# Fitting an antibody to a helix-hairpin-helix protein

The target is a helix-hairpin-helix DNA-binding motif class 1 domain-containing protein from Moraxella lincolnii: MVVIIATINAMLTYTPLMLTSLLKSDCMQYDEQHRPMVNINRADEATLTTLEGIGSSKAQAIILYREMFGGFANVDELAKVKGIGQKTVDNNRDRLSVID

The starting binder is an antibody Fv: VH: EVQLQQSGPELVQPGASVKISCKTSGYSKSYWAVHWVKQSHGKSLEWIGGISAVIDITSYKQSFKDKATLTVDKSSSTAYMELNSLTSEDSAVYYCATYDFAYWGQGTLVTVSA VL: DILLTQSPAILSVSPGERVSFSCRASQSVDFFLHWFQQRINGSPRLLIEYASFPESGIPSRFSGSGSGTDFTLTINSVESEDIADYYCQQSKYSGMTFGSGTKLEIK

The predicted pose of the binder on its target:
Amino acid sequence: MVVIIATINAMLTYTPLMLTSLLKSDCMQYDEQHRPMVNINRADEATLTTLEGIGSSKAQAIILYREMFGGFANVDELAKVKGIGQKTVDNNRDRLSVID
Amino acid sequence: EVQLQQSGPELVQPGASVKISCKTSGYSKSYWAVHWVKQSHGKSLEWIGGISAVIDITSYKQSFKDKATLTVDKSSSTAYMELNSLTSEDSAVYYCATYDFAYWGQGTLVTVSA
Amino acid sequence: DILLTQSPAILSVSPGERVSFSCRASQSVDFFLHWFQQRINGSPRLLIEYASFPESGIPSRFSGSGSGTDFTLTINSVESEDIADYYCQQSKYSGMTFGSGTKLEIK
Repeated sequence: MVVIIATINAMLTYTPLMLTSLLKSDCMQYDEQHRPMVNINRADEATLTTLEGIGSSKAQAIILYREMFGGFANVDELAKVKGIGQKTVDNNRDRLSVID
Repeated sequence: EVQLQQSGPELVQPGASVKISCKTSGYSKSYWAVHWVKQSHGKSLEWIGGISAVIDITSYKQSFKDKATLTVDKSSSTAYMELNSLTSEDSAVYYCATYDFAYWGQGTLVTVSA
Repeated sequence: DILLTQSPAILSVSPGERVSFSCRASQSVDFFLHWFQQRINGSPRLLIEYASFPESGIPSRFSGSGSGTDFTLTINSVESEDIADYYCQQSKYSGMTFGSGTKLEIK
């Protein structure tokens, strides 16, 4: 799947949050345990289920939503998906993105 | 394999309505959704809208919100599109397609006679 | 709405030639650009998804490239069965815009 390959390459080549935080020095102490960013516009079902509170059913709903309405304009739009509330978005915010 | 079978051609008078069906088979219930696309004679493709009973969402292109109504019958895995207040500009071939556009119906010709 | 402009409107080539189709978006659609083939009297057929990834069963002579606003579909050795209209489509923004199309003719 194109999304998986692109996501993996982005993680391996560019971990912008980690690289940026290392350049800023103080915030990077916790990035060694940082889980990979998830682009909700590209991630496959398996990748989406790595998000807290997102199982198979909710991951499928995210994929259907973006295929029916086009891509998410921002991470808060994830809460428009059936079964996903703002609490789930907030709990995952540091891992969510809509662009590479 | 995944197949989308559409209802046959329609010849209708201006002002009437038409309801086109799109029966799916072999299509995953977990990702079930149907897009509808219009193609006027000799023209490009135009997305009308889409519907999914999995996520209980119906989406329309703004220009079609007053023209088209999308519904589903879950028990028969069939999507429907109703076009109202038909004019000659609605004469076109109408397609249904899977959520990812990987599979398409054969098209339904609608002709609105003057 | 996102405008997708395809050029040229008509491509006329000899069998075995390399041909390229252009699709330009009025604003960035990142990698959310897809290519479709439509033979005469046929339904559209998805060829390339996400700019560069062929669908299963698509002949290897088809490839796609580009990102952002400029995209290209290439057939590296045209065959007679490739006579068709070719459309690009964006899926980043709602409305699922299709391009104007390019007709491929074989001399």

Numbering runs sequentially along each chain. The heavy chain covers a target helix bearing Leu64, Tyr65, Met68 and Phe69, while the light chain reaches target loops around Arg42 and Gly71. All structures and outcomes here are computed predictions, untested by experiment.

## Mutant 1

Problem: Does heavy Ser52→Trp/heavy Ile55→Leu/light Phe53→Ile strengthen binding?

Solution: No, predicted binding gets far weaker. Heavy Ser52 grazes target Leu64 and Met68, and heavy Ile55 rests against the same helix. Tryptophan may be too bulky here, but the mutant yields no reliable structure to check.

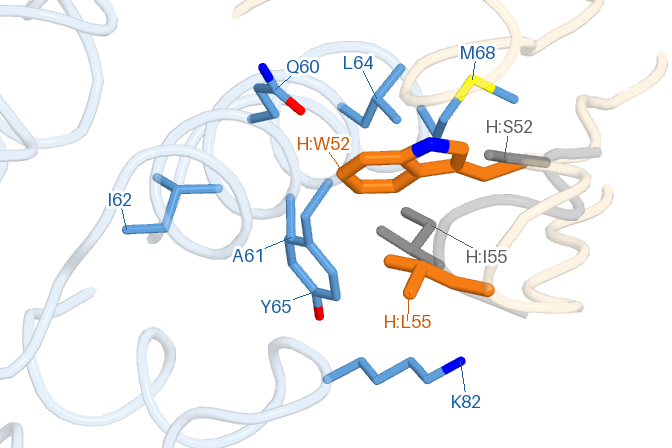
Heavy Ser52→Trp/Ile55→Leu overlaid near target Leu64 and Met68, with old side chains gray, new ones orange and target residues blue. Here and below, any dashes link polar atoms that lie close in one sampled model; the text goes by what most predictions agree on, which may be fewer bonds.

## Mutant 2

Problem: How is binding affected by heavy Tyr31→Ser/light Phe53→Trp/light Ser94→Val?

Solution: Very negatively, in the model, which cannot place the mutant reliably. Heavy Tyr31 hydrogen-bonds to target Glu45 and lies against Gln60, Ile63 and Leu64. Serine probably cannot span that surface, though either light substitution could also contribute.

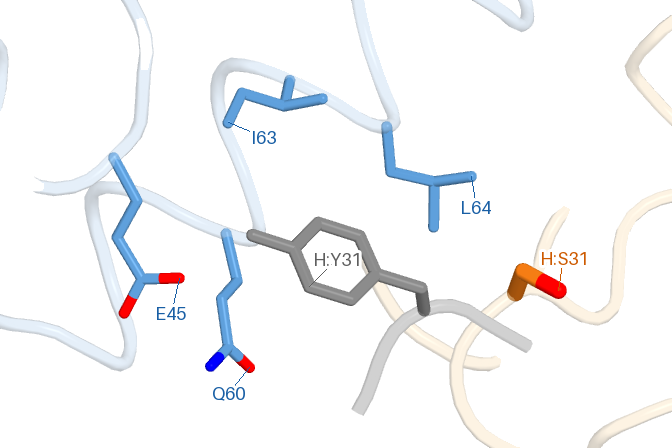
Heavy Tyr31→Ser beside target Glu45, Gln60, Ile63 and Leu64.

## Mutant 3

Problem: Does heavy Ser52→Asp/Tyr99→Glu make this a weaker binder?

Solution: Yes, far weaker by prediction, with no dependable complex. Heavy Tyr99 leans on target Leu64 and Glu67. Both substitutions would bring negative charge to a largely hydrophobic surface beside that glutamate, which is probably costly.

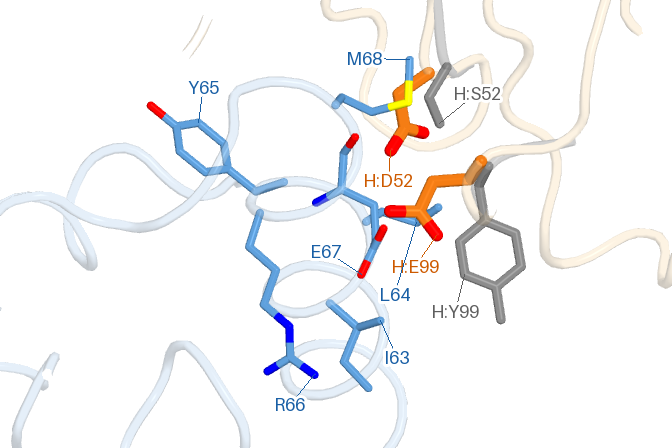
Heavy Ser52→Asp/Tyr99→Glu overlaid near target Leu64, Glu67 and Met68.

## Mutant 4

Problem: Should we expect light Lys92→Arg/Ser94→His to boost binding?

Solution: Yes, a boost is predicted, and this becomes the working design. The old residues make backbone hydrogen bonds to target Gly71 and Phe69. Now light Arg92 only skims the Gly71 loop, while light His94 lies against Phe69. Packing between those rings may outweigh the lost bonds, though neither substitution is tested alone.

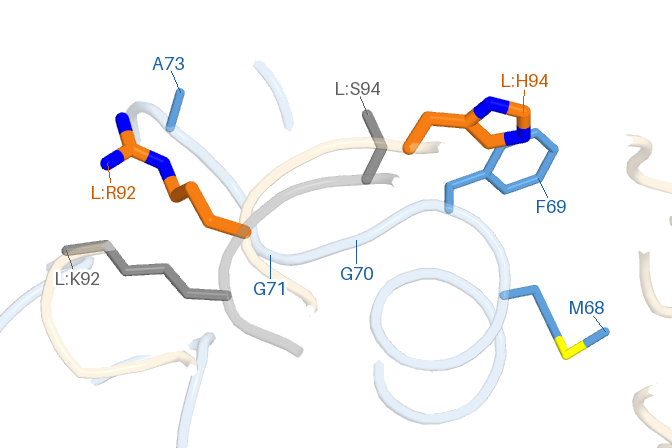
Light Lys92→Arg/Ser94→His beside target Phe69, Gly70 and Gly71.

## Mutant 5

Problem: Does heavy Val34→Ser/light Arg92→Val strengthen binding?

Solution: No, computed binding gets much weaker, and no trustworthy arrangement emerges. Heavy Val34 only brushes target Met68, and light Arg92 the Gly71 loop, so the contacts do not explain so large a loss.

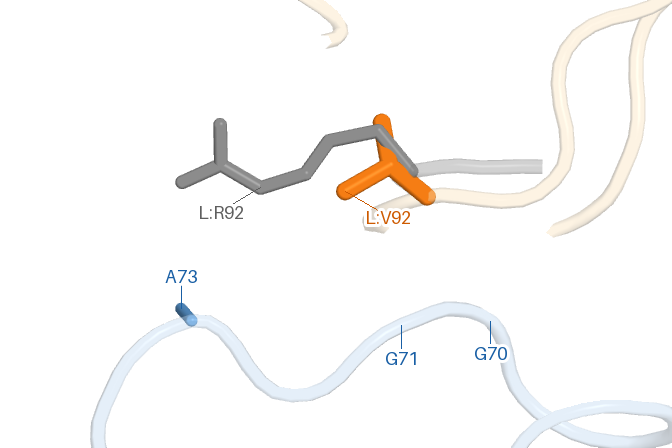
Light Arg92→Val overlaid near target Gly70, Gly71 and Ala73.

## Mutant 6

Problem: How is binding affected by heavy Ser52→Ile/light Asp30→Ser/light Phe31→Asp?

Solution: Positively, by prediction, and all three are carried forward. Where serine hardly reaches, heavy Ile52 nestles among target Leu64, Tyr65, Met68 and Phe69. Light Asp31 replaces packing against target Arg42 with a salt bridge. Light Ser30, unlike the unengaged aspartate, hydrogen-bonds to Arg42 and touches target Asp100.

The binder shifts, bringing heavy Trp47 onto target Phe69 and taking heavy Val54 and Ile55 off target Leu64. Better hydrophobic filling and better charge matching may both contribute.

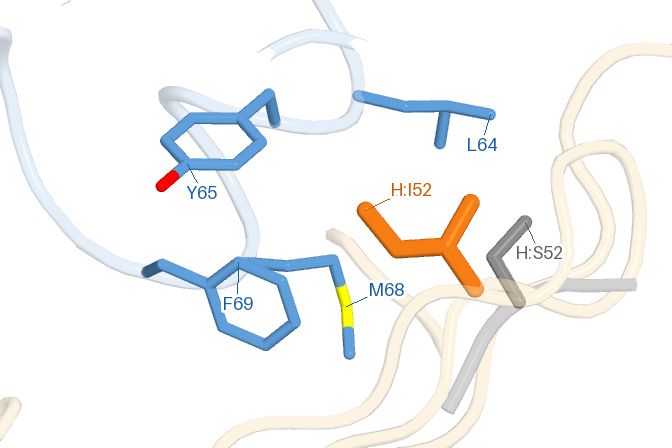
Heavy Ser52→Ile overlaid among target Leu64, Tyr65, Met68 and Phe69.

## Mutant 7

Problem: Does heavy Tyr99→Gln/heavy Phe101→Arg/light Arg92→Ser make this a weaker binder?

Solution: Yes, far weaker in the model. In the shifted working design, light Arg92 bonds to the backbone of target Gly71 and Phe72 and forms a salt bridge with Asp100. Serine loses all this, and neighboring light Ser91 loses its Gly71 bond, plausibly loosening the loop. Heavy Gln99 still meets target Leu64 and Met68 but leaves Glu67, which heavy Arg101 scarcely reaches.

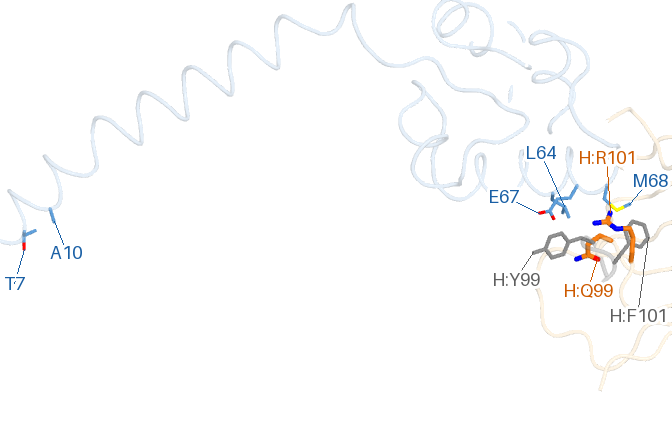
Heavy Tyr99→Gln/Phe101→Arg beside target Leu64, Glu67 and Met68.

## Mutant 8

Problem: Should we expect light Met96→Leu to boost binding?

Solution: No, expect essentially no change. Methionine presses against target Met68 and Phe69, whereas leucine sits more loosely. Its similar hydrophobic character may suffice. Methionine stays.

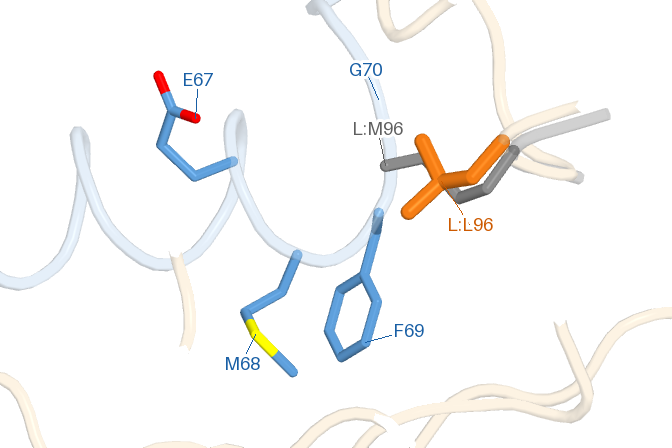
Light Met96→Leu beside target Met68 and Phe69.

## Mutant 9

Problem: Does heavy Gly50→Met/light Glu49→Asn strengthen binding?

Solution: No, predicted binding falls steeply, leaving no credible complex. Light Glu49 has no stable target contact, but heavy Gly50 lies just beside target Met68 and Phe69, where a long side chain may not fit.

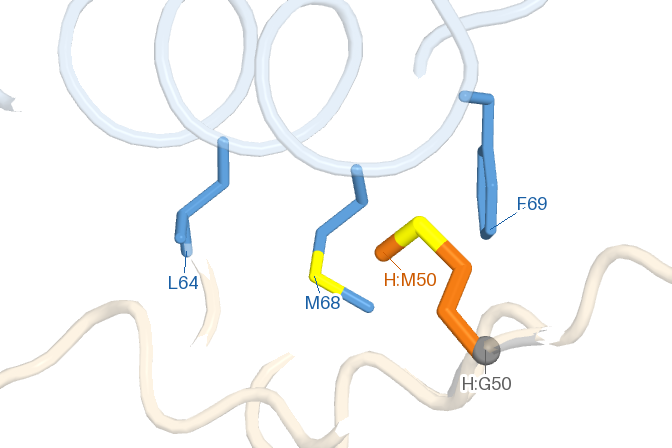
Heavy Gly50→Met overlaid near target Leu64, Met68 and Phe69.

## Mutant 10

Problem: How is binding affected by heavy Gly50→Trp/Ile55→Gln/Ile57→Tyr?

Solution: Very negatively, by computation, and the binder's placement becomes uncertain. Heavy Ile55 and Ile57 together cover target Ala61, Tyr65, Phe69 and Lys82. Disturbing them may hurt, and crowding at heavy position 50 would fit both this mutant and the previous one.

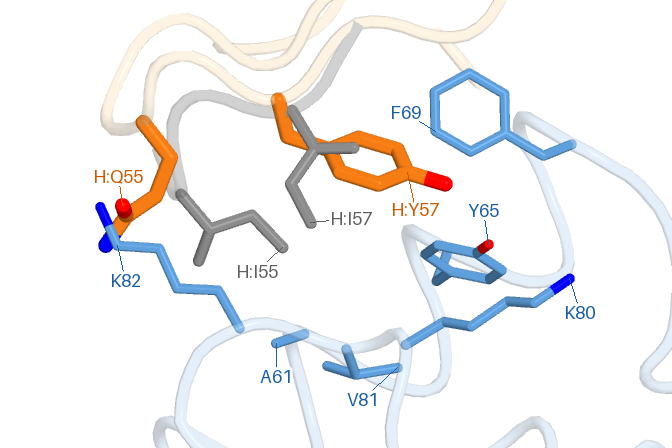
Heavy Ile55→Gln/Ile57→Tyr overlaid near target Ala61, Tyr65, Phe69 and Lys82.

## Mutant 11

Problem: Does light Tyr50→Leu make this a weaker binder?

Solution: No, predicted binding is about unchanged. Leucine gives up tyrosine's hydrogen bond to target Glu67. Meanwhile target Asp100 trades its salt bridge with light Arg92 for a hydrogen bond with light Ser30. The substitution is not kept.

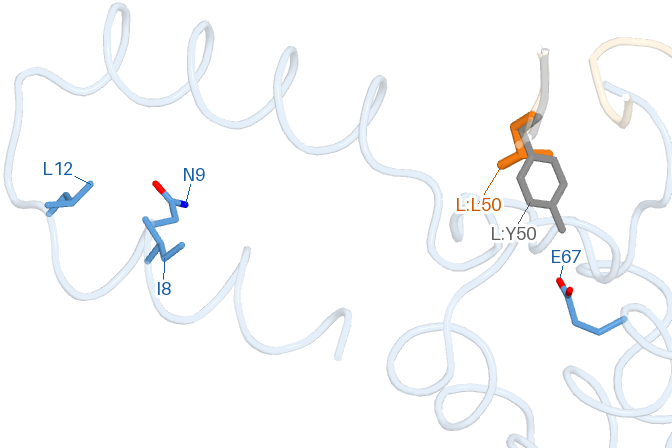
Light Tyr50→Leu with target Ile8, Asn9, Leu12 and Glu67.

## Mutant 12

Problem: Should we expect light Tyr50→Asn to boost binding?

Solution: No, expect about the same binding. Asparagine also loses the bond to target Glu67 and finds no lasting partner. Tyrosine stays, but both replacements suggest its bond contributes little.

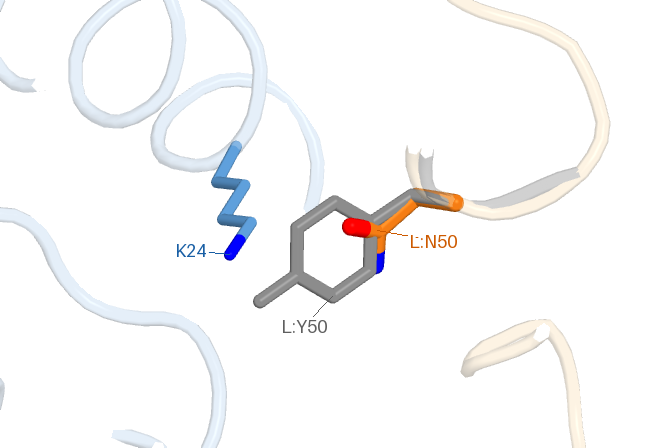
Light Tyr50→Asn overlaid, with target Lys24.

## Mutant 13

Problem: Does heavy Ala33→Phe/Val34→Trp/His35→Val strengthen binding?

Solution: No, modelled binding gets far weaker. All three positions lose touch with target Met68. The binder shifts, gaining light-chain contacts but pulling heavy Tyr31 off target Gln60 and Leu64. The large rings may keep this loop from seating against the helix.

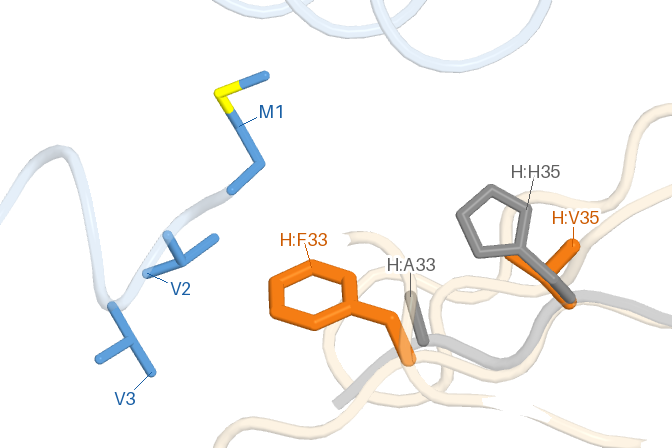
Heavy Ala33→Phe/His35→Val overlaid, with target Met1, Val2 and Val3.

## Mutant 14

Problem: How is binding affected by heavy Ser30→Gln/light Ser30→Arg/light Glu49→Asp?

Solution: Negatively, the model predicts. Heavy Gln30 gains packing against target Gln60, and light position 49 remains unengaged. However, light Arg30 forfeits serine's hydrogen bond to target Arg42, and light Arg92 loses its salt bridge to target Asp100. A positive charge may be unwelcome so near Arg42.

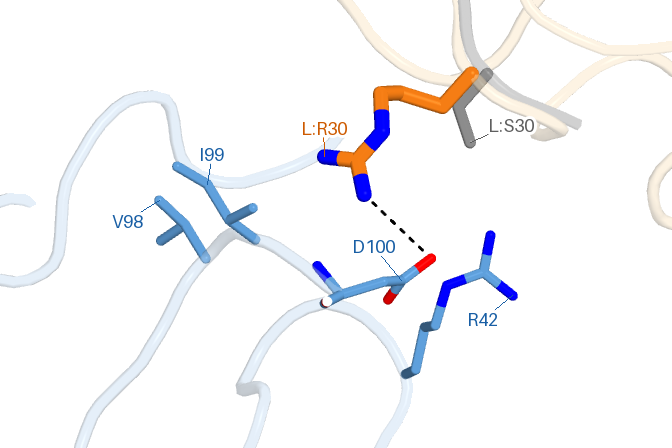
Light Ser30→Arg beside target Arg42, Val98 and Asp100.

## Mutant 15

Problem: Does heavy Tyr99→Ala make this a weaker binder?

Solution: No, a stronger one by prediction, and alanine joins the working design. Tyrosine contacts target Leu64, Glu67 and Met68; alanine keeps only Met68, while heavy Ala33 now reaches Leu64. Removing the ring may let the helix settle more snugly. The gain comes even though target Glu67 loses its bond to light Tyr50 and sits near the like-charged heavy Asp100.

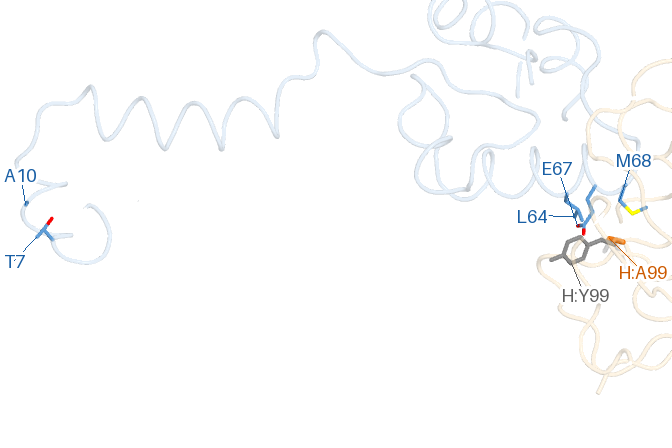
Heavy Tyr99→Ala beside target Leu64, Glu67 and Met68.

## Mutant 16

Problem: Should we expect heavy Val34→Ala/light Phe32→Tyr to boost binding?

Solution: No, expect a decline. Light Tyr32 stays against target Arg42 and adds a hydrogen bond to the Asn41 backbone, but light Ser30 loses its bond to Arg42. Heavy Ala34, like valine, only grazes target Met68, yet heavy Ala33 and Ile52 lose target Leu64 and Tyr65, respectively. These losses apparently outweigh the new bond.

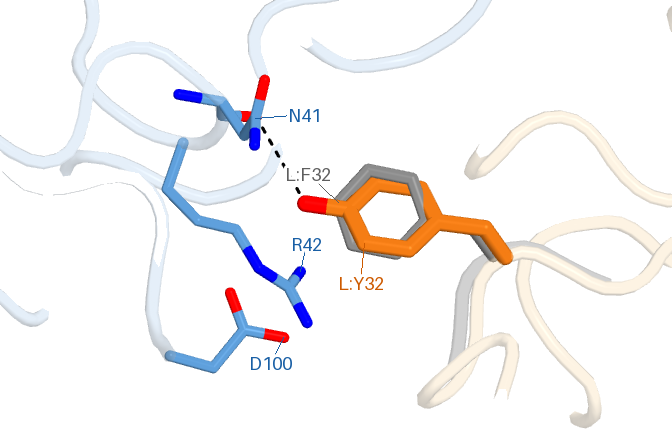
Light Phe32→Tyr beside target Asn41, Arg42 and Asp100.

## Mutant 17

Problem: Does heavy Tyr31→Ser/heavy Ile57→Ala/light Phe32→Tyr strengthen binding?

Solution: No, predicted binding gets far weaker. The hydrogen-bond trade seen with light Tyr32 recurs, and heavy Tyr31 by now has little contact to lose. Heavy Ile57, however, spans target Tyr65, Phe69, Val81 and Lys82, whereas alanine reaches only Phe69. That lost packing may explain the steeper fall, although it is not tested separately.

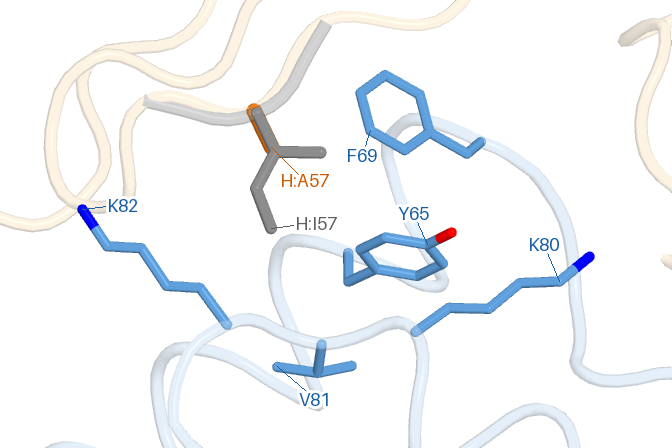
Heavy Ile57→Ala beside target Tyr65, Phe69, Val81 and Lys82.

## What the target wants

The best design is mutant 15, predicted to bind far better than the start: VH: EVQLQQSGPELVQPGASVKISCKTSGYSKSYWAVHWVKQSHGKSLEWIGGIIAVIDITSYKQSFKDKATLTVDKSSSTAYMELNSLTSEDSAVYYCATADFAYWGQGTLVTVSA VL: DILLTQSPAILSVSPGERVSFSCRASQSVSDFLHWFQQRINGSPRLLIEYASFPESGIPSRFSGSGSGTDFTLTINSVESEDIADYYCQQSRYHGMTFGSGTKLEIK

It carries heavy Ser52→Ile/Tyr99→Ala and light Asp30→Ser/Phe31→Asp/Lys92→Arg/Ser94→His.

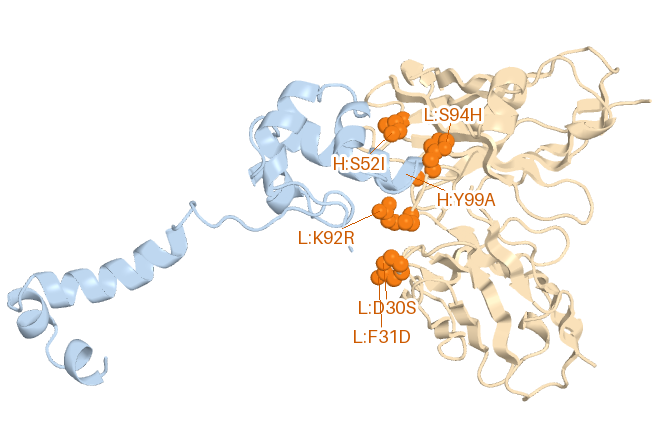
The final complex, with the target pale blue, the binder pale orange and substituted side chains as orange spheres.

The predictions favor a close hydrophobic fit around target Leu64, Tyr65, Met68 and Phe69: isoleucines at heavy 52 and 57, small residues at heavy 33, 50 and 99, and the rings of heavy His35, heavy Trp47 and light His94 alongside. Light 96 accepts methionine or leucine, and light 50 tolerates losing its ring.

At the target's loops, they favor polar partners: light Ser30 and Asp31 for target Arg42, with light Phe32 packed beside it, and light Arg92 for target Asp100 and the backbone around Gly71.

They disfavor mutants that crowd heavy 33, 34 or 50, put acids at heavy 52 and 99, shorten heavy 57 or light 92, or place a positive charge at light 30, though each of these warnings rests on combined substitutions.